# Edits to an antibody Fv against 25S rRNA adenine-N(1) methyltransferase

The target is the 25S rRNA adenine-N(1) methyltransferase of Saccharomycetales.

Target sequence: MILQQDFMKRDLPKSDKEKYNLISCSLVLNFVPSHEERGQMLKRITQFLKKPVASIDKSQQLRLLSSLFLVLPLPCVTNSRYLDKEHLQKIMKSLGFTQTFYHEAKKVAYWIFDWDGKIQRNASFTKKELHSGSNRNNFCITL

Starting Fv, with heavy (H:) and light (L:) chains each numbered sequentially: VH: EVQLQQSGAELVRPGALVKLSCKASGFIFTFATIHWVKQRPEQGLELIGWIKAYNGGTIYDPKFQDKASITADTSSNTAYLQLSSLTSEDTAVYYCAREFRKYLDYWGQGTTLTVSS VL: DIKMTQSPSSMSASLGESVTITCKASRDIFLHVSWYQQKPWKSPKTLIYYLDSLADGVPSRFSGSGSGQDYSLTISSLESDDTATYYCLQGYKKLSTFGSGTKLELK

Predicted structure:
């Protein structure tokens, strides 16, 4: 598990050796107080992922996965005014991620997002109310 | 290059059993999920089921649960579809396809099965 | 089981026009829709995956859209080569389901 301050201060990778095939962001994003910094953290993760390789030859076994394992408190996507499961998918899709796994536990939700290795144009995701209700929280991610 | 090479056309009698093959190349078969798809003449595509090559785990559409058996042989990089108790309703083209990130990205050429009384 | 209701079942259109084919899922499928083109006597060809991503070699006049239960394939600037049957597929649940298909003919 990487704390937000340590990750956001880390030097960008200089080469593929400093990049990863799998990054875990487990119960980190929910401690980031700024909606904008949550979005920037997700964007920064793509800079630490290796570009996926589509080919394999007999002399080398190349890895095809470049993935994010994300964990959030369940209410962040089930009881928020500004985020739901589909909206999170749209944000992640704008960063080149495809959701390939989702699971709800009692208090948390888990995702696997596979990265396509392509630089996406920034989409704009502003704070917009998706769901009304006085008992809903205000968890939000903006880009 | 990714390829899925299917076995040749079959002409069989009702009540028989047939085993169709789908040989993979150009990717690591052990990590793959292979789907089988049925298409009757002038009809749409129907998913029969799929297999995960690394552990043999299968899922079937309930319509085919008593009709079809899907297997894989990792030593030959081949998936198989076995169909039993054949009737005229089984006359169709059968495709294998590779799943990638929740969609089918490569398709075999299809195998025509004719069940003739 | 997720049912995919595809419409129309068939359609005719002229060269250069735009057409839209729709699929309605029986429950939310969270952008997990893909679209396939099948020409007579050929195996299906992948056009669009994960809502709106073009497969390699597919021209940009093909586009996908939708959310929730409602999804669409749009083909703009129709060419004679677009005569085919088109299918949607949901990839949200472990058992995928095809739509019934849409036969497109050019006048």
């Amino acid at each position: 598990m990487i704390l937000q301050q340590d990750f956001m201060k880390r030097d960008l990778p200089k080469s593929d050796k400093e990049k990863y095939n799998l990054i875990s962001c487990s119960l980190v994003l929910n401690f980031v107080p700024s909606h904008e910094e949550r979005g920037q953290m997700l964007k920064r993760i793509t800079q630490f992922l290796k570009k996926p390789v589509a080919s394999i030859d007999k002399s080398q076994q190349l890895r095809l996965l470049s993935s994010l394992f994300l964990v959030l408190p369940l209410p962040c996507v089930t009881n928020s005014r500004y985020l739901d499961k589909e909206h999170l998918q749209k944000i992640m899709k704008s960063l080149g991620f495809t959701q390939t796994f989702y699971h709800e536990a009692k208090k948390v939700a888990y995702w696997i997002f596979d990265w396509d290795g392509k630089i996406q144009r920034n989409a704009s995701f502003t704070k917009k109310e998706l769901h009304s209700g006085s008992n809903r929280n205000n968890f939000c991610i903006t880009l | 290059e990714v390829q899925l090479q299917q076995s040749g056309a079959e002409l069989v009698r009702p009540g028989a059993l047939v085993k169709l093959s789908c040989k993979a190349s150009g990717f690591i078969f052990t990590f793959a999920t292979i789907h089988w798809v049925k298409q009757r003449p002038e009809q749409g595509l129907e998913l029969i089921g799929w297999i995960k090559a690394y552990n043999g785990g299968t899922i079937y559409d309930p319509k085919f649960q008593d009709k079809a058996s899907i297997t894989a042989d990792t030593s030959s990089n081949t998936a198989y579809l076995q169909l039993s108790s054949l009737t005229s309703e089984d006359t169709a083209v059968y495709y294998c396809a590779r799943e990638f990130r929740k969609y089918l990205d490569y398709w075999g050429q299809g195998t025509t099965l004719t069940v003739s009384s | 089981d997720i049912k995919m209701t595809q419409s129309p079942s068939s359609m005719s259109a002229s060269l250069g026009e735009s057409v839209t084919i729709t699929c309605k899922a029986s429950r939310d499928i969270f952008l997990h829709v893909s679209w396939y083109q099948q020409k007579p006597w050929k195996s299906p060809k992948t056009l669009i995956y994960y809502l709106d991503s073009l497969a390699d070699g597919v021209p940009s006049r093909f586009s996908g859209s939708g959310s929730g239960q409602d999804y669409s394939l749009t083909i703009s600037s129709l060419e004679s080569d677009d005569t085919a049957t088109y299918y949607c597929l949901q990839g949200y649940k472990k058992l995928s389901t095809f739509g019934s298909g849409t036969k497109l003919e050019l006048k």

All structures and changes in binding described here are computed predictions, not measurements.

## L:p.Phe30Met/L:p.His32Tyr

The mutant L:p.Phe30Met/L:p.His32Tyr is predicted to leave binding essentially unchanged, so the starting design is kept. In CDR-L1, L:Met30 preserves the phenylalanine's packing against target Glu86 and backbone hydrogen bond to target Gln89, and also reaches target Lys85. L:Tyr32, like the histidine, bonds to the backbone of target Gln99. The pose shifts, bringing L:Asp28 near target Glu86, where repulsion may offset the added packing.

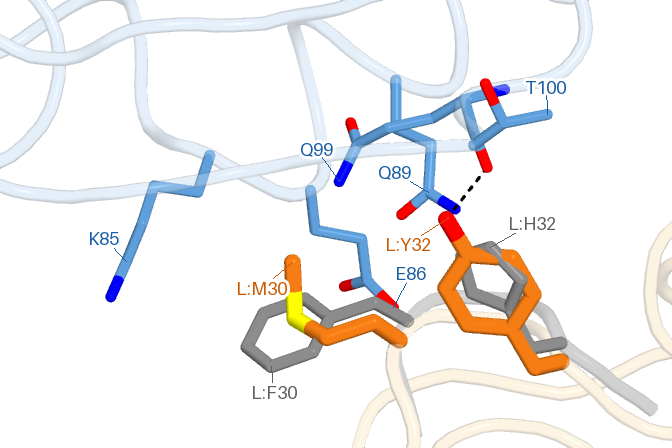
L:p.Phe30Met/L:p.His32Tyr near target Lys85, Glu86, Gln89 and Gln99, with old side chains gray, new ones orange and target residues blue. These views use one predicted model apiece and draw its polar contacts as dashes; the text goes by what most predictions agree on, which may be fewer bonds.

## H:p.Arg101Ile

H:p.Arg101Ile is predicted to diminish binding and is discarded. The CDR-H3 arginine lies against target Thr100 and forms a salt bridge with target Asp114. The mutant cannot be placed reliably, so its contacts are unknown, but a branched hydrocarbon plausibly suits this polar patch poorly, offering neither charge nor hydrogen bonds.

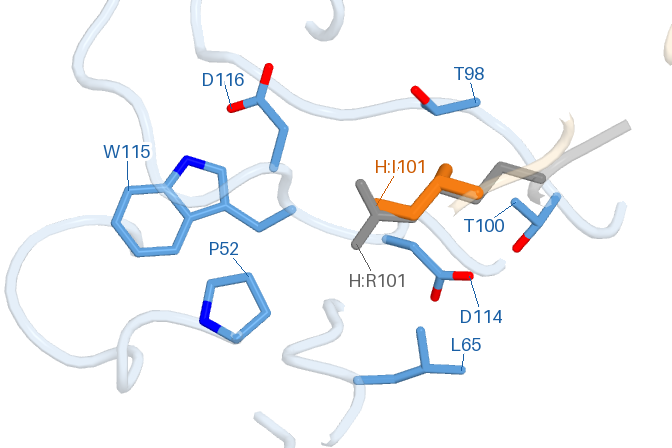
H:p.Arg101Ile with target Thr98, Thr100, Asp114 and Asp116.

## H:p.Ile28Met/L:p.Phe30Leu/L:p.Tyr50Asn

Together, H:p.Ile28Met/L:p.Phe30Leu/L:p.Tyr50Asn are predicted to diminish binding sharply, and none is retained. H:Ile28 in CDR-H1 only grazes target Gln61, whereas L:Phe30 rests on the target helix. L:Tyr50 in CDR-L2 bridges helix and strand, packing against target Lys93 and Thr98 and hydrogen bonding to target Gln89, Lys93 and the Gln99 backbone. Asparagine may be too short for that role, but no dependable complex emerges and the edits cannot be separated.

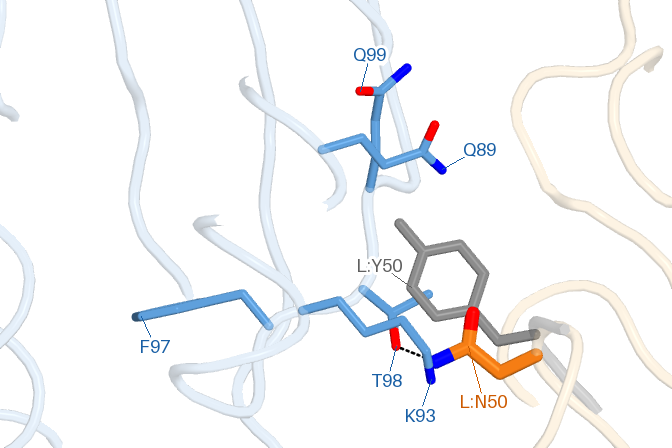
L:p.Tyr50Asn with target Gln89, Lys93, Thr98 and Gln99.

## H:p.Lys102Phe/L:p.Lys93Ser

H:p.Lys102Phe/L:p.Lys93Ser is predicted to diminish binding greatly and is set aside. H:Lys102 in CDR-H3 just brushes target Thr100, and L:Lys93 in CDR-L3 has no persistent contact. These contacts do not explain the loss, and the mutant's placement is uncertain. Removing positive charge or disturbing the loops could contribute.

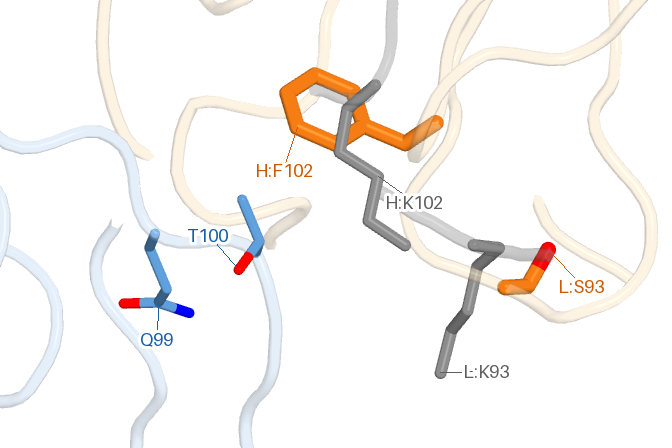
H:p.Lys102Phe/L:p.Lys93Ser with target Gln99 and Thr100.

## H:p.Ile28Tyr/H:p.Arg101His/L:p.His32Glu

For H:p.Ile28Tyr/H:p.Arg101His/L:p.His32Glu, the prediction is severely diminished binding, and the starting design stands. Beside the peripheral edit at H:28, the mutant removes the arginine that pairs with target Asp114. It also replaces the histidine that bonds to the backbone of target Gln99 with a glutamate, which cannot donate a hydrogen bond when charged. Without a trustworthy pose, no single edit can be held responsible.

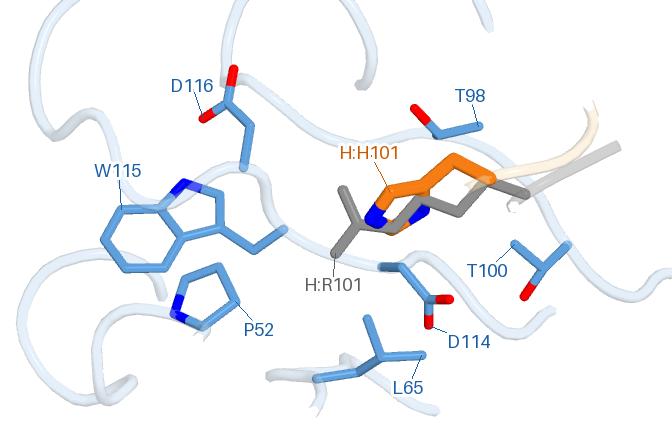
H:p.Arg101His with target Thr98, Thr100, Asp114 and Asp116.

## H:p.Ile28Thr/L:p.Leu31Gly/L:p.His32Ala

The combination H:p.Ile28Thr/L:p.Leu31Gly/L:p.His32Ala is predicted to diminish binding substantially and is dropped. All three side chains shrink. H:Ile28 has little contact to lose, but glycine cannot reproduce the packing of L:Leu31 against target Glu86 and Gln89, and alanine lacks the polar ring of L:His32. A stripped and more flexible CDR-L1 is a plausible cause, although the mutant's position is unresolved.

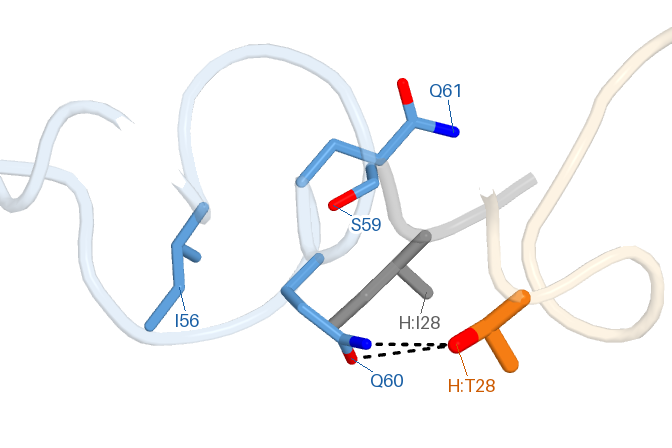
H:p.Ile28Thr with target Ile56, Ser59, Gln60 and Gln61.

## L:p.Phe30Ile

On its own, L:p.Phe30Ile is predicted to diminish binding, so phenylalanine stays. The mutant has no well-defined binding mode. Isoleucine is hydrophobic, like phenylalanine and methionine, but it is shorter and branches next to the backbone. It may therefore fit poorly against target Glu86 or disturb the backbone hydrogen bond to target Gln89.

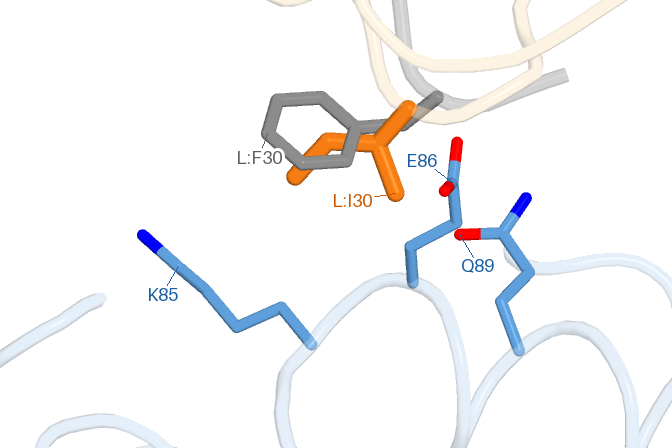
L:p.Phe30Ile with target Lys85, Glu86 and Gln89.

## H:p.Arg101His/L:p.Tyr50Lys/L:p.Leu51Trp

H:p.Arg101His/L:p.Tyr50Lys/L:p.Leu51Trp is predicted to boost binding and becomes the best design so far. In a shifted pose, H:His101 gives up the salt bridge and lies against target Thr98 and Thr100. L:Lys50 keeps the tyrosine's packing and its backbone bond to target Lys93, but exchanges the hydrogen bonds to target Gln89 and Gln99 for one to target Thr98. L:His32 also loses its bond to the target Gln99 backbone.

In CDR-L2, L:Leu51 touches only target Lys93, whereas L:Trp51 covers target Lys90 as well. A broad indole ring suits the aliphatic stems of lysines and may compensate for the lost bonds, though this mutant does not isolate its effect.

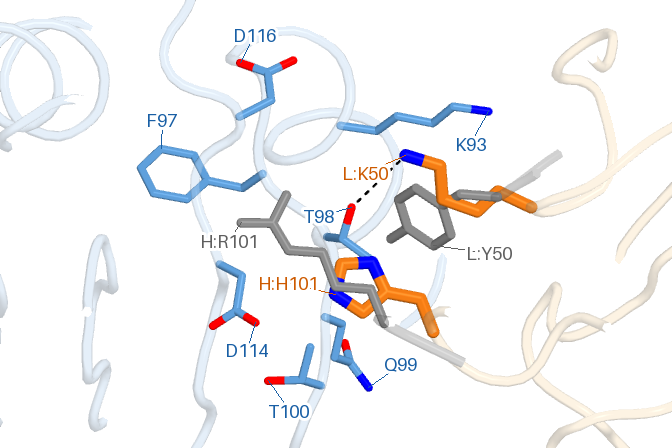
L:p.Tyr50Lys and H:p.Arg101His with target Lys93, Thr98, Thr100 and Asp114.

## L:p.His32Tyr

Applied to the best design so far, L:p.His32Tyr is predicted to diminish binding and is not adopted. The histidine here makes only glancing contact with target Gln89 and Gln99, while tyrosine forms a hydrogen bond to target Gln99. The contacts thus fail to account for the result: an added hydrogen bond need not improve a design.

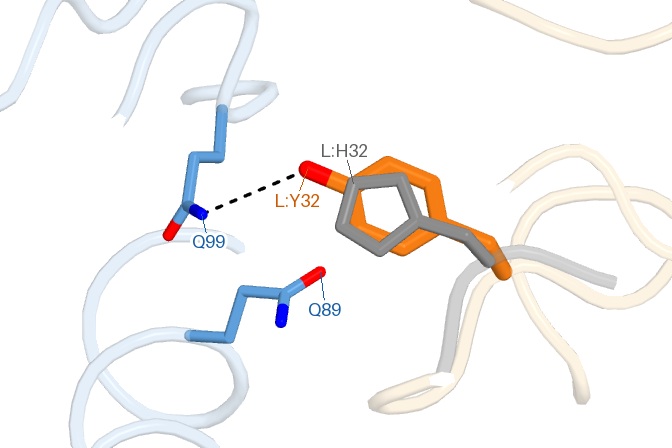
L:p.His32Tyr with target Gln89 and Gln99.

## H:p.Ala32Ser

No appreciable change in binding is predicted for H:p.Ala32Ser, and alanine is retained. Neither residue at this CDR-H1 position engages the target consistently, so the new hydroxyl has no partner there. A shift in pose brings H:Phe31 against target Gln61, without evident benefit.

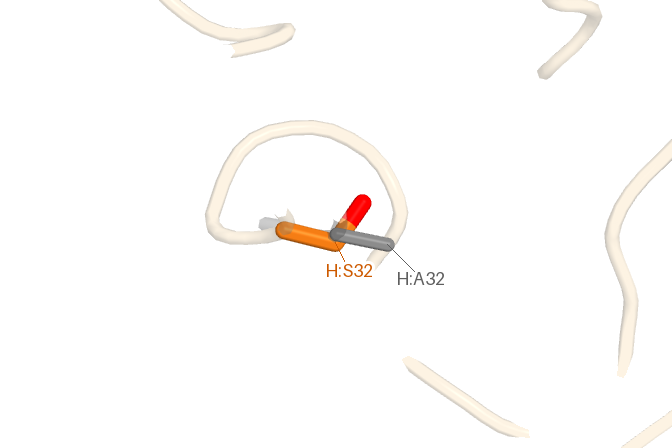
H:p.Ala32Ser, with no target residue close enough to be drawn.

## L:p.Phe30Met

L:p.Phe30Met alone is predicted to boost binding, and the edit is carried forward. Methionine keeps the packing against target Lys85 and the backbone bond to target Gln89, while trading contact with target Glu86 for target Tyr102. As the pose adjusts, H:Lys102 settles against target Thr100 and L:His32 regains its bond to the target Gln99 backbone, although L:Asp28 again approaches target Glu86.

A flexible, unbranched side chain may seat the loop better than phenylalanine or isoleucine does. The earlier neutral result with methionine involves both L:Tyr32 and a different background, so the benefit may depend on context.

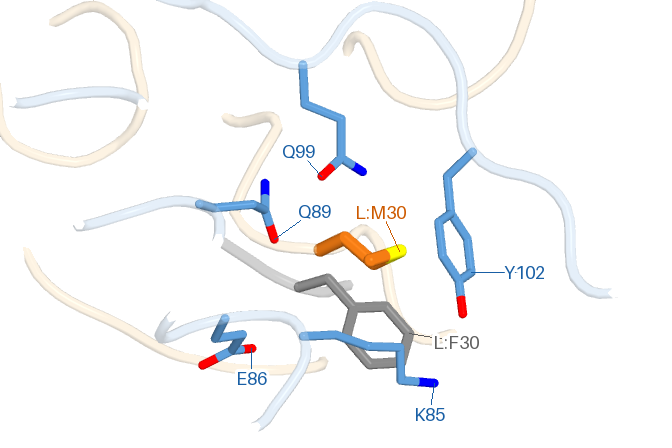
L:p.Phe30Met with target Lys85, Glu86, Gln89 and Tyr102.

## L:p.Lys50Arg/L:p.Ser53Arg

With L:p.Lys50Arg/L:p.Ser53Arg, binding is predicted to diminish steeply, and both edits are discarded. L:Lys50 fits against target Lys93 and Thr98, and L:Ser53, also in CDR-L2, hydrogen bonds to target Lys93. The mutant finds no convincing orientation. Two bulky cations could crowd this site and repel the target lysine, but their separate effects are unknown.

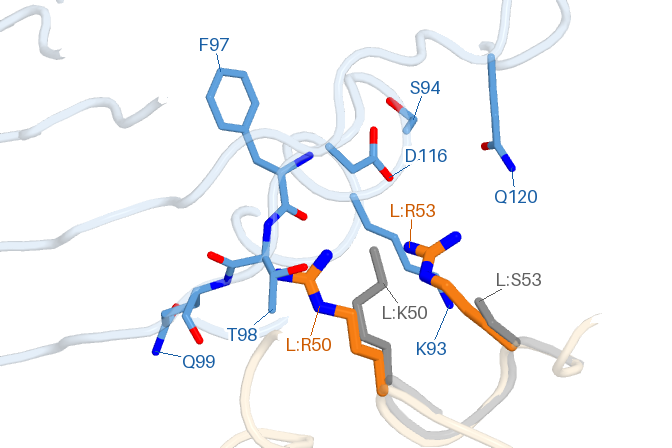
L:p.Lys50Arg/L:p.Ser53Arg laid onto the earlier design's pose, near target Lys93, Ser94, Thr98 and Gln99.

## H:p.His101Arg/L:p.Lys50Tyr

The pair H:p.His101Arg/L:p.Lys50Tyr is predicted to boost binding, giving a new best design so far. Both edits restore starting residues, now alongside L:Met30 and L:Trp51. H:His101 at this stage hydrogen bonds to target Thr98 and packs against target Thr98, Asp114 and Asp116. Arginine gives up that bond but keeps the packing, adds target Thr100, restores the salt bridge to target Asp114 and bonds to the backbone of target Trp115.

L:Tyr50 exchanges the lysine's hydrogen bonds to target Lys93 and Thr98 for bonds to target Gln89 and the Gln99 backbone. Either reversion could supply the gain. The result also suggests, indirectly, that L:Trp51 drives the earlier improvement of the triple mutant.

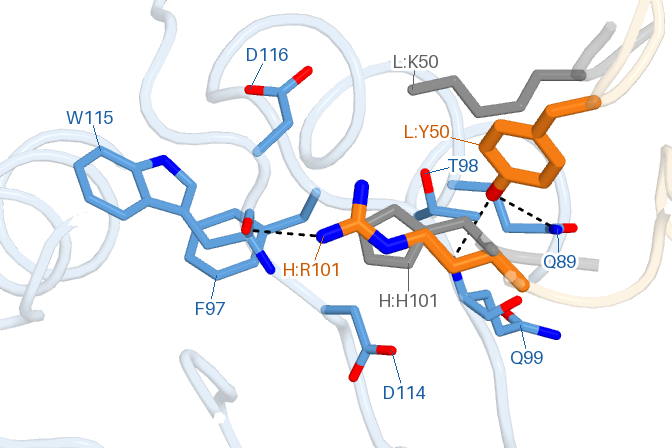
H:p.His101Arg/L:p.Lys50Tyr with target Gln89, Thr98, Gln99, Asp114 and Trp115.

## L:p.His32Tyr/L:p.Tyr50Leu

L:p.His32Tyr/L:p.Tyr50Leu is predicted to diminish binding markedly and is not kept. L:Tyr32 preserves the histidine's contacts with target Gln99 and adds packing against target Gln89. L:Leu50 still lies against target Lys93 and Thr98 and gains a backbone bond to the former, but loses the tyrosine's bonds to target Gln89 and Gln99.

Elsewhere, L:Met30 moves from target Tyr102 to Glu86, H:Phe100 leaves target Arg63, and L:Ser67 loses its hydrogen bond to target Glu86. Leucine's lack of a polar tip may matter, but L:Tyr32 is unfavorable alone in an earlier background and may share responsibility.

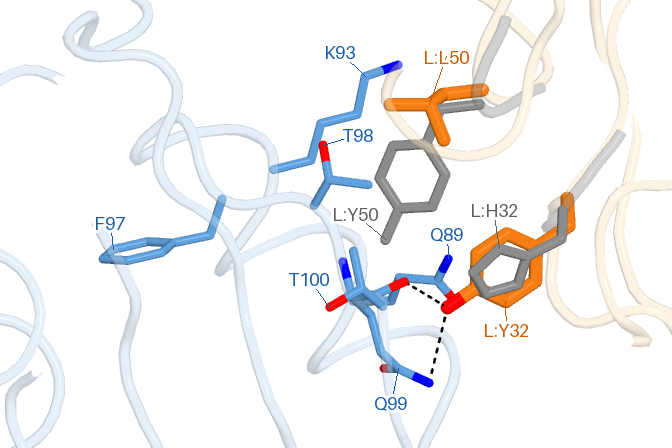
L:p.His32Tyr/L:p.Tyr50Leu with target Gln89, Lys93, Thr98 and Gln99.

## H:p.Phe100Met

Binding is predicted to stay about level with H:p.Phe100Met, so phenylalanine remains. Both side chains at this CDR-H3 position rest against target Arg63, which suggests that the contact needs nonpolar bulk more than an aromatic ring.

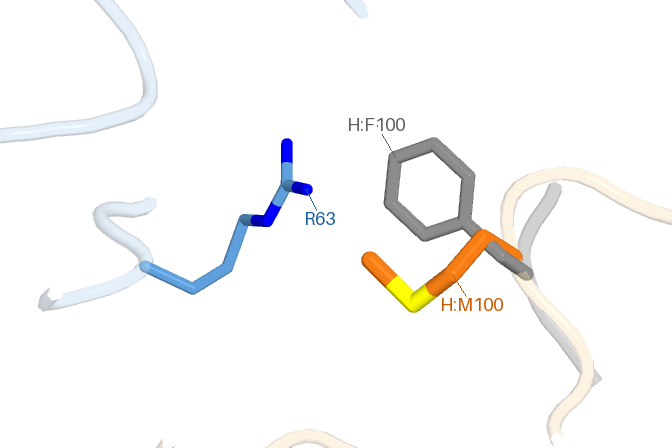
H:p.Phe100Met with target Arg63.

## The resulting design

The best design overall differs from the start only by L:p.Phe30Met/L:p.Leu51Trp. It is predicted to bind far better, with a confidently modelled interface.

Final sequence: VH: EVQLQQSGAELVRPGALVKLSCKASGFIFTFATIHWVKQRPEQGLELIGWIKAYNGGTIYDPKFQDKASITADTSSNTAYLQLSSLTSEDTAVYYCAREFRKYLDYWGQGTTLTVSS VL: DIKMTQSPSSMSASLGESVTITCKASRDIMLHVSWYQQKPWKSPKTLIYYWDSLADGVPSRFSGSGSGQDYSLTISSLESDDTATYYCLQGYKKLSTFGSGTKLELK

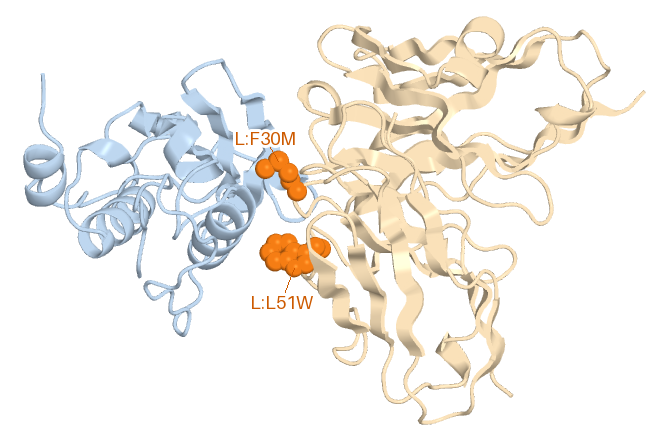
The final complex, with the target pale blue, the binder pale orange and the side chains changed by L:p.Phe30Met/L:p.Leu51Trp as orange spheres.

## What the predictions favor against this target

On the target helix, the predictions favor flexible, unbranched methionine at L:30, reaching target Lys85, Gln89 and the neighboring strand's Tyr102, and broad aromatic tryptophan at L:51, covering target Lys90 and Lys93. The best design also keeps L:Leu31 against target Glu86 and Gln89. L:Asp52 forms a salt bridge and L:Ser53 a hydrogen bond with target Lys93, while the framework residues L:Ser67 and L:Gly68 bond to target Glu86.

Along the target strands, the favored side chains combine packing with polar groups: L:Tyr50 linking target Gln89 to the Gln99 backbone, L:His32 bonding to that same backbone, and H:Arg101 pairing with target Asp114. Lysine at L:50 and histidine at H:101 are tolerated together but fare less well. Either phenylalanine or methionine serves at H:100.

The predictions disfavor isoleucine at L:30 or H:101, and give no support to tyrosine at L:32. Combined edits further caution against shortening L:50, stripping the CDR-L1 side chains, placing arginines beside target Lys93, or replacing H:Lys102 and L:Lys93 together.